# An antibody Fv against an iron-sulphur cluster biosynthesis protein

The binder covers a patch of helix, strands and connecting loops, where acidic side chains mingle with arginines and small nonpolar spots. This surface belongs to an iron-sulphur cluster biosynthesis protein from Thermoactinomycetaceae, possibly a single domain of it.

Target sequence: MSIKIHIDDQAAEALLEKRPEESAALRLAVMNEGCGCGGDIWFEMNWDLPQVDDLQIEEAGVRIILDLKSQEYLEKELFLHYTPEKDAFSLKSRNQIYLHHIHL

Starting Fv: VH: EVQLVQSGAEVKKPGESLKISCKGSGYTFTSNDIGWVRQMPGKGLEWMGFIDFLTSWTNYAPSFQGQVTISADKSISTAYLQWSSLKASDTAMYYCARRNLKLKIYAYDSWGQGTLVTVSS VL: DIQMTQSPSSLSASVGDRVTITCRASQSISSFLAWYQQKPGKAPKLLIYAASSLQSGVPSRFSGSGSGTDFTLTISSLQPEDFATYYCQQWYSSPYTFGQGTKVEIK

Predicted structure:
């Protein structure tokens, strides 16, 4: 499964500055409450170390990782934005907002 | 200080397999990736793909996906480019090159000397 | 895939001339562009990264400019040792494509 993530220039610059170590990548993860039988889901974004089975994406100098489960919940085209005055990131598609005002 | 030393020239026939190597020295192994670049006789440079030495993640140009295998042996700081069945159209110079992930220089700042592969009947 | 188109394909110039080579991307690549020099029978050598940053050990007569889609490599005063083929390469998104090259010949 192939996912395209568009990263604006300000987001790329901010991510590279905030990266805690050279081996860290930006993990996109799906989370849910309860037994996972169709309850509420949400997404998280944070620094993590790549694992063998992760999908890895490199765009605008930024490495992004997703496990197999999380890939199933994401659309194939995503947009990652940074708002400098709030020091916050957002992730969306053309259809929905996945993450709003995330601080790294 | 950074050196990439490639294996020697190869003369092969169509259908034969081949694995060429690129051994790096003078840098931190896990802070780099190694890319492969093809140059057909009298032609320009073509990016083939890279391998990240930390994770063994490979990234291929679409035209080379499934045509070659890029791999590494971390214990000896060596990357490989491999064909299972060579074609005459694989005749080219093959370079390996290093991207320094630690310095965030998005470029190949060190290059091997090249390996000439000749495939002819 | 991002296509990189260099212009001109070749040129001839005299020692001391100002030489300009352009590279155009099929979509914005921000400043993720590198320039390389390749002499006959030799591996490429990095000249410029990030569109305008001069690599260590490269003579100051080489400079790069541009962002977005249009980029320029300039040699302010051509020297005999600058006879070579020059390539741009984008580093914005895989596949990390090269331009087709510009051959510079000294008259």
């Amino acid at each position: 499964m192939s996912i395209k993530i568009h990263i604006d220039d300000q987001a790329a610059e901010a991510l590279l500055e905030k990266r805690p170590e050279e081996s860290a990548a930006l993990r996109l993860a799906v989370m849910n409450e309860g037994c996972g039988c169709g309850g509420d889901i949400w997404f998280e974004m944070n620094w993590d170390l790549p694992q063998v089975d992760d999908l890895q994406i490199e765009e605008a100098g930024v490495r992004i990782i997703l496990d197999l489960k999380s890939q199933e919940y994401l659309e194939k085209e995503l947009f990652l934005h940074y708002t400098p005055e709030k020091d916050a990131f957002s992730l969306k598609s053309r259809n929905q907002i996945y993450l709003h005002h995330i601080h790294l | 200080e950074v050196q990439l030393v490639q294996s020697g020239a190869e003369v092969k026939k169509p259908g034969e397999s081949l694995k060429i190597s690129c051994k790096g020295s003078g840098y931190t192994f896990t802070s780099n990736d190694i890319g492969w670049v093809r140059q057909m006789p009298g032609k320009g440079l073509e990016w083939m793909g890279f391998i990240d030495f930390l994770t063994s993640w490979t990234n291929y140009a679409p035209s080379f996906q499934g045509q070659v295998t890029i791999s590494a042996d971390k214990s000896i700081s060596t990357a490989y480019l491999q064909w299972s069945s060579l074609k005459a159209s694989d005749t080219a110079m093959y370079y390996c090159a290093r991207r320094n992930l630690k310095l965030k220089i998005y470029a190949y700042d060190s290059w091997g000397q090249g390996t000439l592969v000749t495939v002819s009947s | 895939d991002i296509q990189m188109t260099q212009s001109p394909s070749s040129l001839s110039a005299s020692v001391g001339d100002r030489v300009t080579i352009t590279c155009r991307a099929s979509q914005s690549i921000s400043s993720f562009l590198a320039w390389y020099q390749q002499k006959p029978g030799k591996a490429p050598k990095l000249l410029i990264y990030a569109a305008s940053s001069l690599q260590s050990g490269v003579p100051s007569r080489f400079s790069g400019s541009g962002s977005g889609t249009d980029f320029t490599l300039t040699i302010s005063s051509l020297q005999p040792e600058d006879f070579a083929t020059y390539y741009c390469q984008q580093w914005y998104s895989s596949p990390y494509t090269f331009g087709q090259g510009t051959k510079v010949e000294i008259k």

All structures and effects here come from computational prediction, and none has been checked by experiment. Heavy-chain residues carry the prefix H:, light-chain residues L:, and target residues no prefix. Numbering runs sequentially along each chain and follows no antibody scheme. Each candidate is made from, and compared with, the best design so far, called the parent.

## CDR-L3 and the strand around E59

What does L:S93->Y do? The serine hydrogen-bonds to K4 and E59. Predicted affinity is lower, so the starting design remains the parent. Tyrosine lies against both residues and still bonds to K4, but loses the hydrogen bond to E59, which the added contact may not repay.

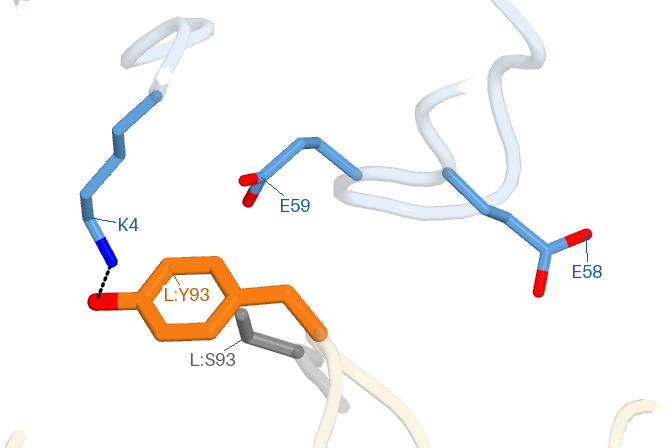
L:S93->Y is shown near K4, E58 and E59, with the old side chain gray, the new one orange and target residues blue. In every panel, a dashed line is a polar contact in that particular model; the discussion ignores those that don't recur across predictions.

How does L:Y92->R fare? The tyrosine rests against A60 and shares a backbone-to-backbone hydrogen bond with it. The mutation is predicted to boost binding and is carried forward. Arginine keeps those contacts, adds salt bridges to D9 and E59, and hydrogen-bonds to the I7 backbone. A long, positive side chain probably suits the space between these acids.

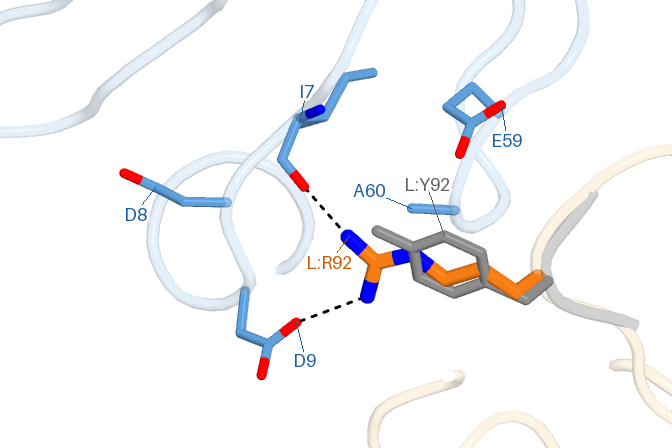
L:Y92->R is shown with I7, D8, D9, E59 and A60.

## The heavy-chain loops and CDR-L3 around E58 and R63

What follows from H:W57->Y + H:L101->E? The tryptophan, in CDR-H2, lies across Q56, E58 and R63, while the leucine, in CDR-H3, bonds to R19 through its backbone. The pair is computed to be unfavorable and is dropped. The binder shifts, with tyrosine touching L55 and Q56 and bonding to the Q56 backbone. Glutamate forms a salt bridge with R63 but sits near the like-charged E58. Lost tryptophan coverage or charge repulsion could each be responsible.

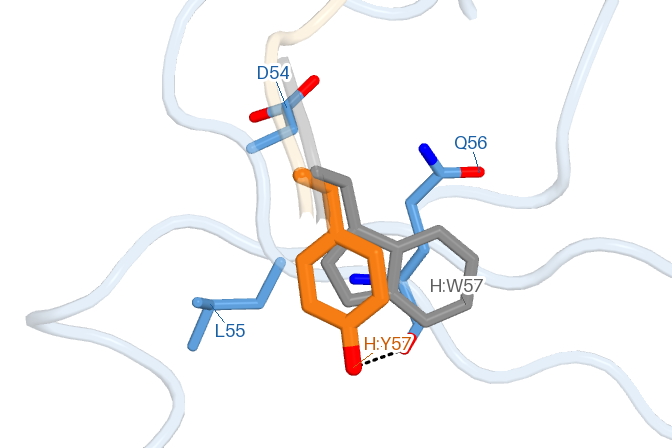
H:W57->Y is shown with D54, L55 and Q56, the old binder laid onto the new pose.

And H:W57->Y + L:R92->M? This replaces the same tryptophan along with the arginine that engages I7, D9, E59 and A60. Predicted binding is greatly reduced, and the parent stands. The model finds no reliable placement for the binder, so new contacts cannot be read. Methionine cannot form salt bridges, but either mutation may contribute.

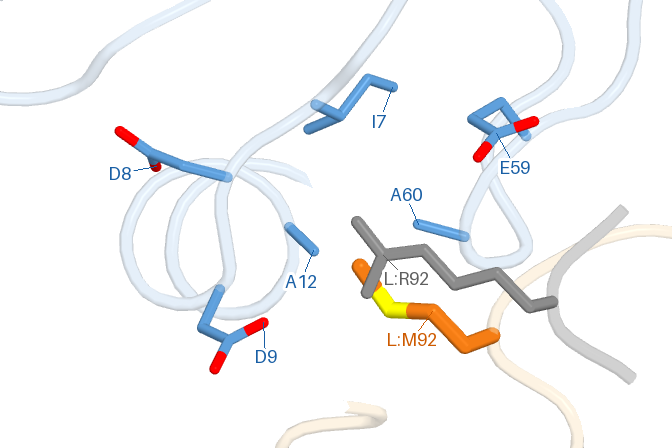
L:R92->M is shown with I7, D8, D9, A12, E59 and A60.

What about H:L101->M alone? The leucine's contact is its backbone hydrogen bond to R19. Predicted binding is essentially unchanged, and leucine stays. Methionine only grazes E58 and R63, suggesting that this side chain matters little. The salt bridge from L:R92 to E59 also disappears, without evident cost.

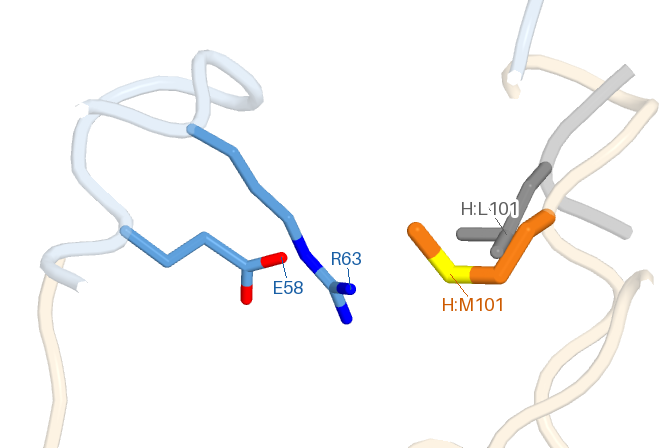
H:L101->M is shown with E58 and R63.

Where does H:R99->E + L:R92->Y lead? H:R99, in CDR-H3, forms a salt bridge with E58 while sitting near the positive R63, and L:R92 pairs with D9 and E59. The combination is predicted to be severely damaging and is discarded. No dependable complex emerges. Removing both positive charges and adding a negative one plausibly clashes with this acidic surface, though the blame cannot be divided.

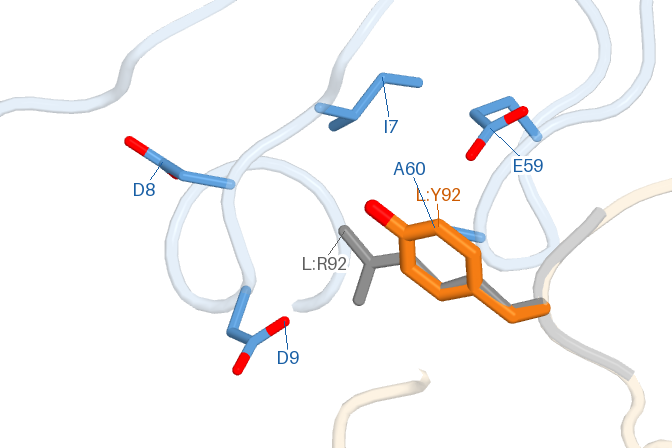
L:R92->Y is shown with I7, D8, D9, E59 and A60, the variant laid onto the earlier design's pose.

## CDR-H3 and the light chain beside the helix

What happens with H:Y106->P? This CDR-H3 tyrosine leans on L16 and G61. The mutation is predicted to be advantageous, and the candidate becomes the parent. Proline only brushes G61, and L:S30 loses its hydrogen bond to D9, so the contacts do not explain the gain. Proline may favor a useful loop shape.

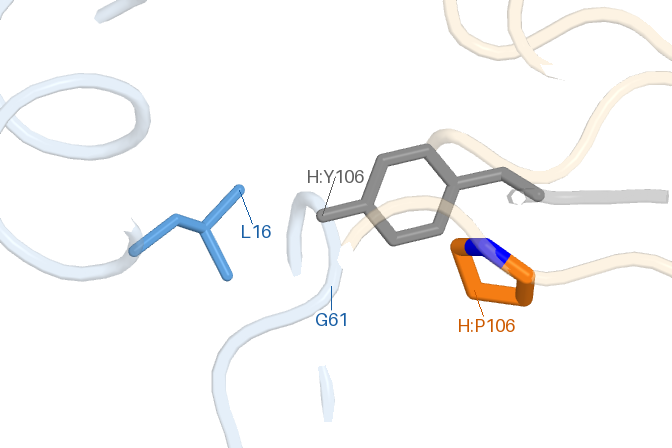
H:Y106->P is shown with L16 and G61.

How does the interface respond to L:S30->D? This CDR-L1 serine now makes only faint contact with D9. The mutation is predicted to diminish binding and is not kept. Aspartate presses against D9, and repulsion between the carboxylates is the likely cause.

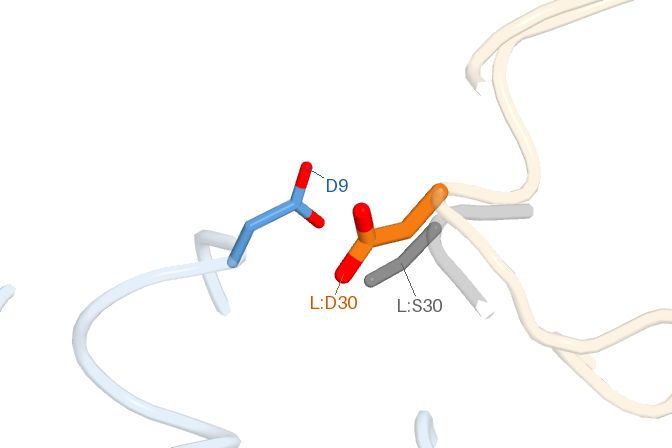
L:S30->D is shown beside D9.

What comes of H:I105->F + L:S93->F? The CDR-H3 isoleucine has no consistent target contact, and the serine hydrogen-bonds to E59. Predicted affinity is higher, and both mutations enter the parent. H:F105 settles against E13 on the helix and L:F93 against E59, while H:F50 gains contact with E58. The rings may cover the nonpolar stems of these glutamates. Neither mutation can be credited alone, especially as tyrosine at L:93 was computed to be unfavorable.

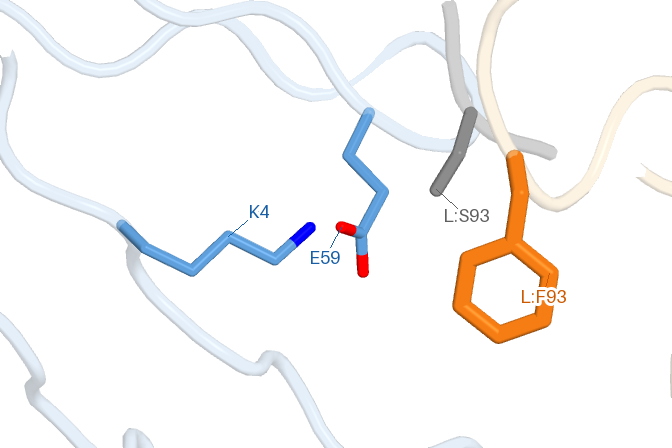
L:S93->F is shown with K4 and E59.

## CDR-H2 and CDR-L3 along the strand

Does H:F53->P matter? This CDR-H2 phenylalanine makes no lasting contact with the target. The mutation is predicted to be tolerated, with no clear gain, so the parent is retained. Proline makes no lasting contact either, which probably explains the indifference despite some rearranged contacts nearby.

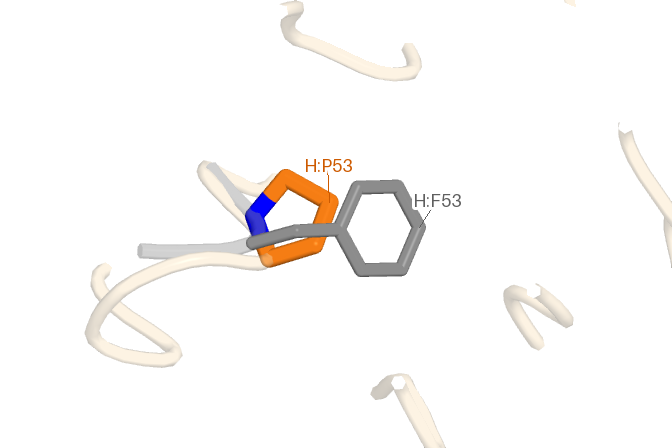
H:F53->P is shown with no target residue close enough to draw.

What is the effect of L:F93->P? The phenylalanine ring lies against E59. Predicted binding is reduced, and phenylalanine stays. Proline scarcely reaches E59, and L:Y96 loses its packing against E58 and its hydrogen bond to the A60 backbone. Both the missing ring and an altered CDR-L3 shape could contribute.

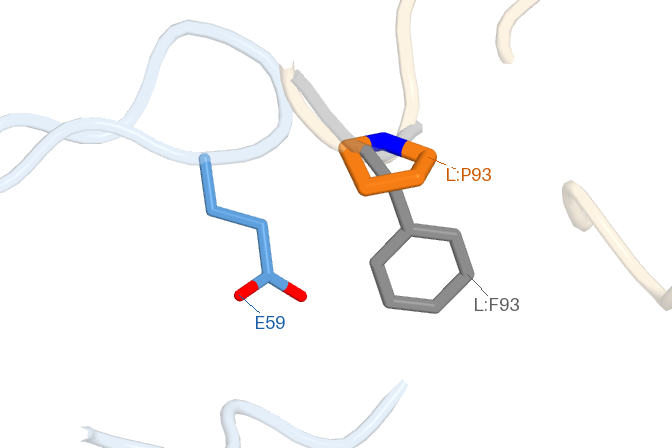
L:F93->P is shown beside E59.

What does L:R92->Y do by itself? The arginine forms salt bridges with D9 and E59 and bonds to the backbones of I7 and A60. Predicted affinity is far lower, so the candidate is set aside. Tyrosine preserves the bonds to I7 and A60 but not the salt bridges, which points to charge as the arginine's main contribution. H:F105 and L:F32 also lose contact with E13, suggesting that the effect spreads along the helix.

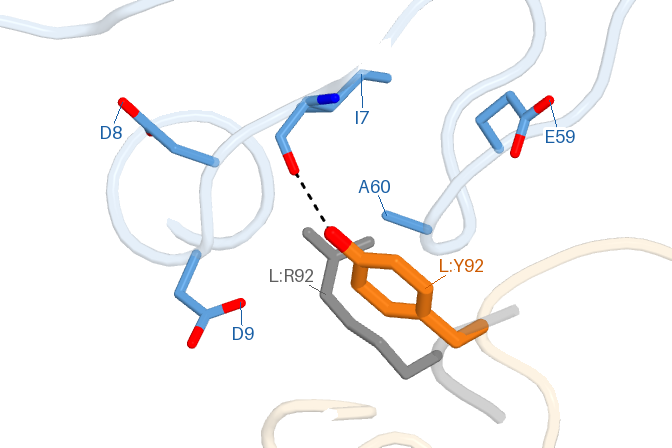
L:R92->Y is shown with I7, D8, D9, E59 and A60.

How about L:S94->K? This CDR-L3 serine just skims E58. Predicted binding is about the same, and the parent is kept. Lysine hydrogen-bonds to the E58 backbone but forms no salt bridge. Meanwhile H:W57 loses contact with R63 and L:R92 its backbone bond to A60, so gains and losses may cancel.

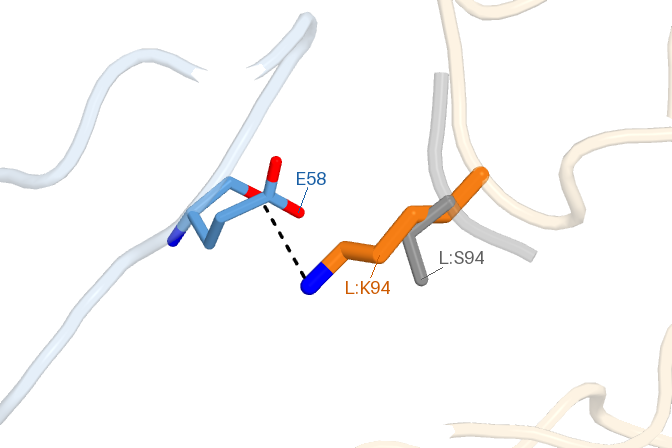
L:S94->K is shown beside E58.

## CDR-H3 near R19, and the loops facing the strand

What changes with H:K104->R? The CDR-H3 lysine lightly touches L16, E17 and R19. The swap is computed to be neutral and is not adopted. Arginine bonds to the backbones of L16 and R19 and lies against E17. These extra contacts may only offset the cost of ordering a flexible side chain.

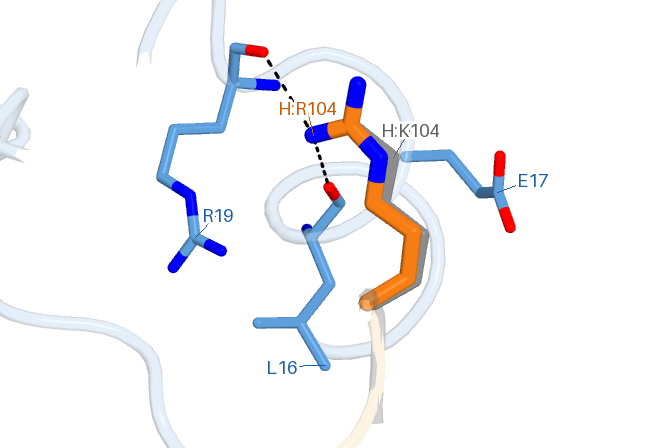
H:K104->R is shown with L16, E17 and R19.

What results from H:W57->N + L:R92->Y? The tryptophan spans Q56, I57, E58 and R63, and the arginine engages I7, D9, E59 and A60. The pair is computed to be strongly unfavorable and is left behind. The binder's position becomes too uncertain to assign contacts. Since L:R92->Y alone causes a large predicted loss, this says little about asparagine.

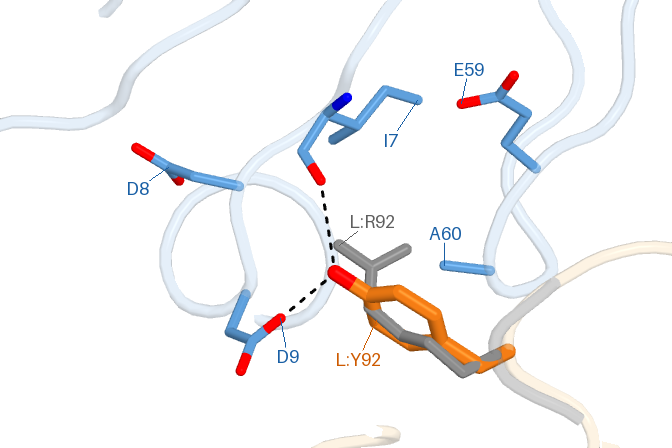
L:R92->Y is shown with I7, D8, D9, E59 and A60.

And H:L101->Q? The leucine bonds to R19 through its backbone and rests against E22. Predicted binding is effectively unchanged, so leucine remains. Glutamine keeps the backbone bond and trades the E22 contact for further hydrogen bonding to R19, apparently an even exchange.

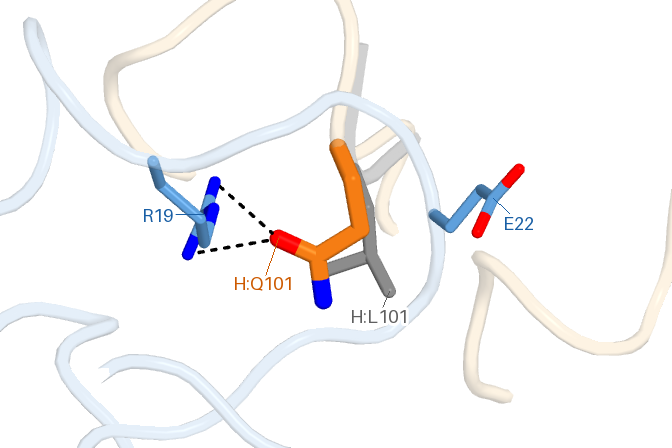
H:L101->Q is shown with R19 and E22.

## The whole interface

The best design overall carries L:Y92->R + H:Y106->P + H:I105->F + L:S93->F. Its interface is confidently modelled, and its predicted binding is much stronger than that of the starting Fv.

Final Fv: VH: EVQLVQSGAEVKKPGESLKISCKGSGYTFTSNDIGWVRQMPGKGLEWMGFIDFLTSWTNYAPSFQGQVTISADKSISTAYLQWSSLKASDTAMYYCARRNLKLKFPAYDSWGQGTLVTVSS VL: DIQMTQSPSSLSASVGDRVTITCRASQSISSFLAWYQQKPGKAPKLLIYAASSLQSGVPSRFSGSGSGTDFTLTISSLQPEDFATYYCQQWRFSPYTFGQGTKVEIK

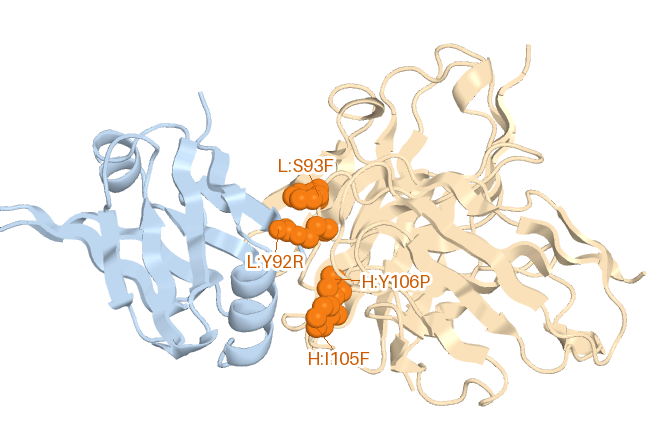
The final complex is shown with the target pale blue, the binder pale orange and the side chains that differ from the start as orange spheres.

## What this target wants

The predictions most clearly favor arginine at L:92, where it can reach D9 and E59. They also favor proline over tyrosine at H:106, for reasons the contacts leave open, and the phenylalanine pair at H:105 and L:93, lying against E13 and E59.

The modelled interface also rests on H:W57 across the Q56 to E58 strand, H:R99 paired with E58, and H:D33 and H:D52 paired with R63. L:F32 covers the helix, and L:Y96 bonds to E58 and A60. Keeping these aromatic and charged side chains is reasonable, though none was mutated alone.

The predictions leave room for proline at H:53, lysine at L:94, arginine at H:104, and methionine or glutamine at H:101, without clear benefit. They argue against removing the positive charge at L:92, placing an acid at L:30 beside D9, and putting proline or, at least in the starting Fv, tyrosine at L:93.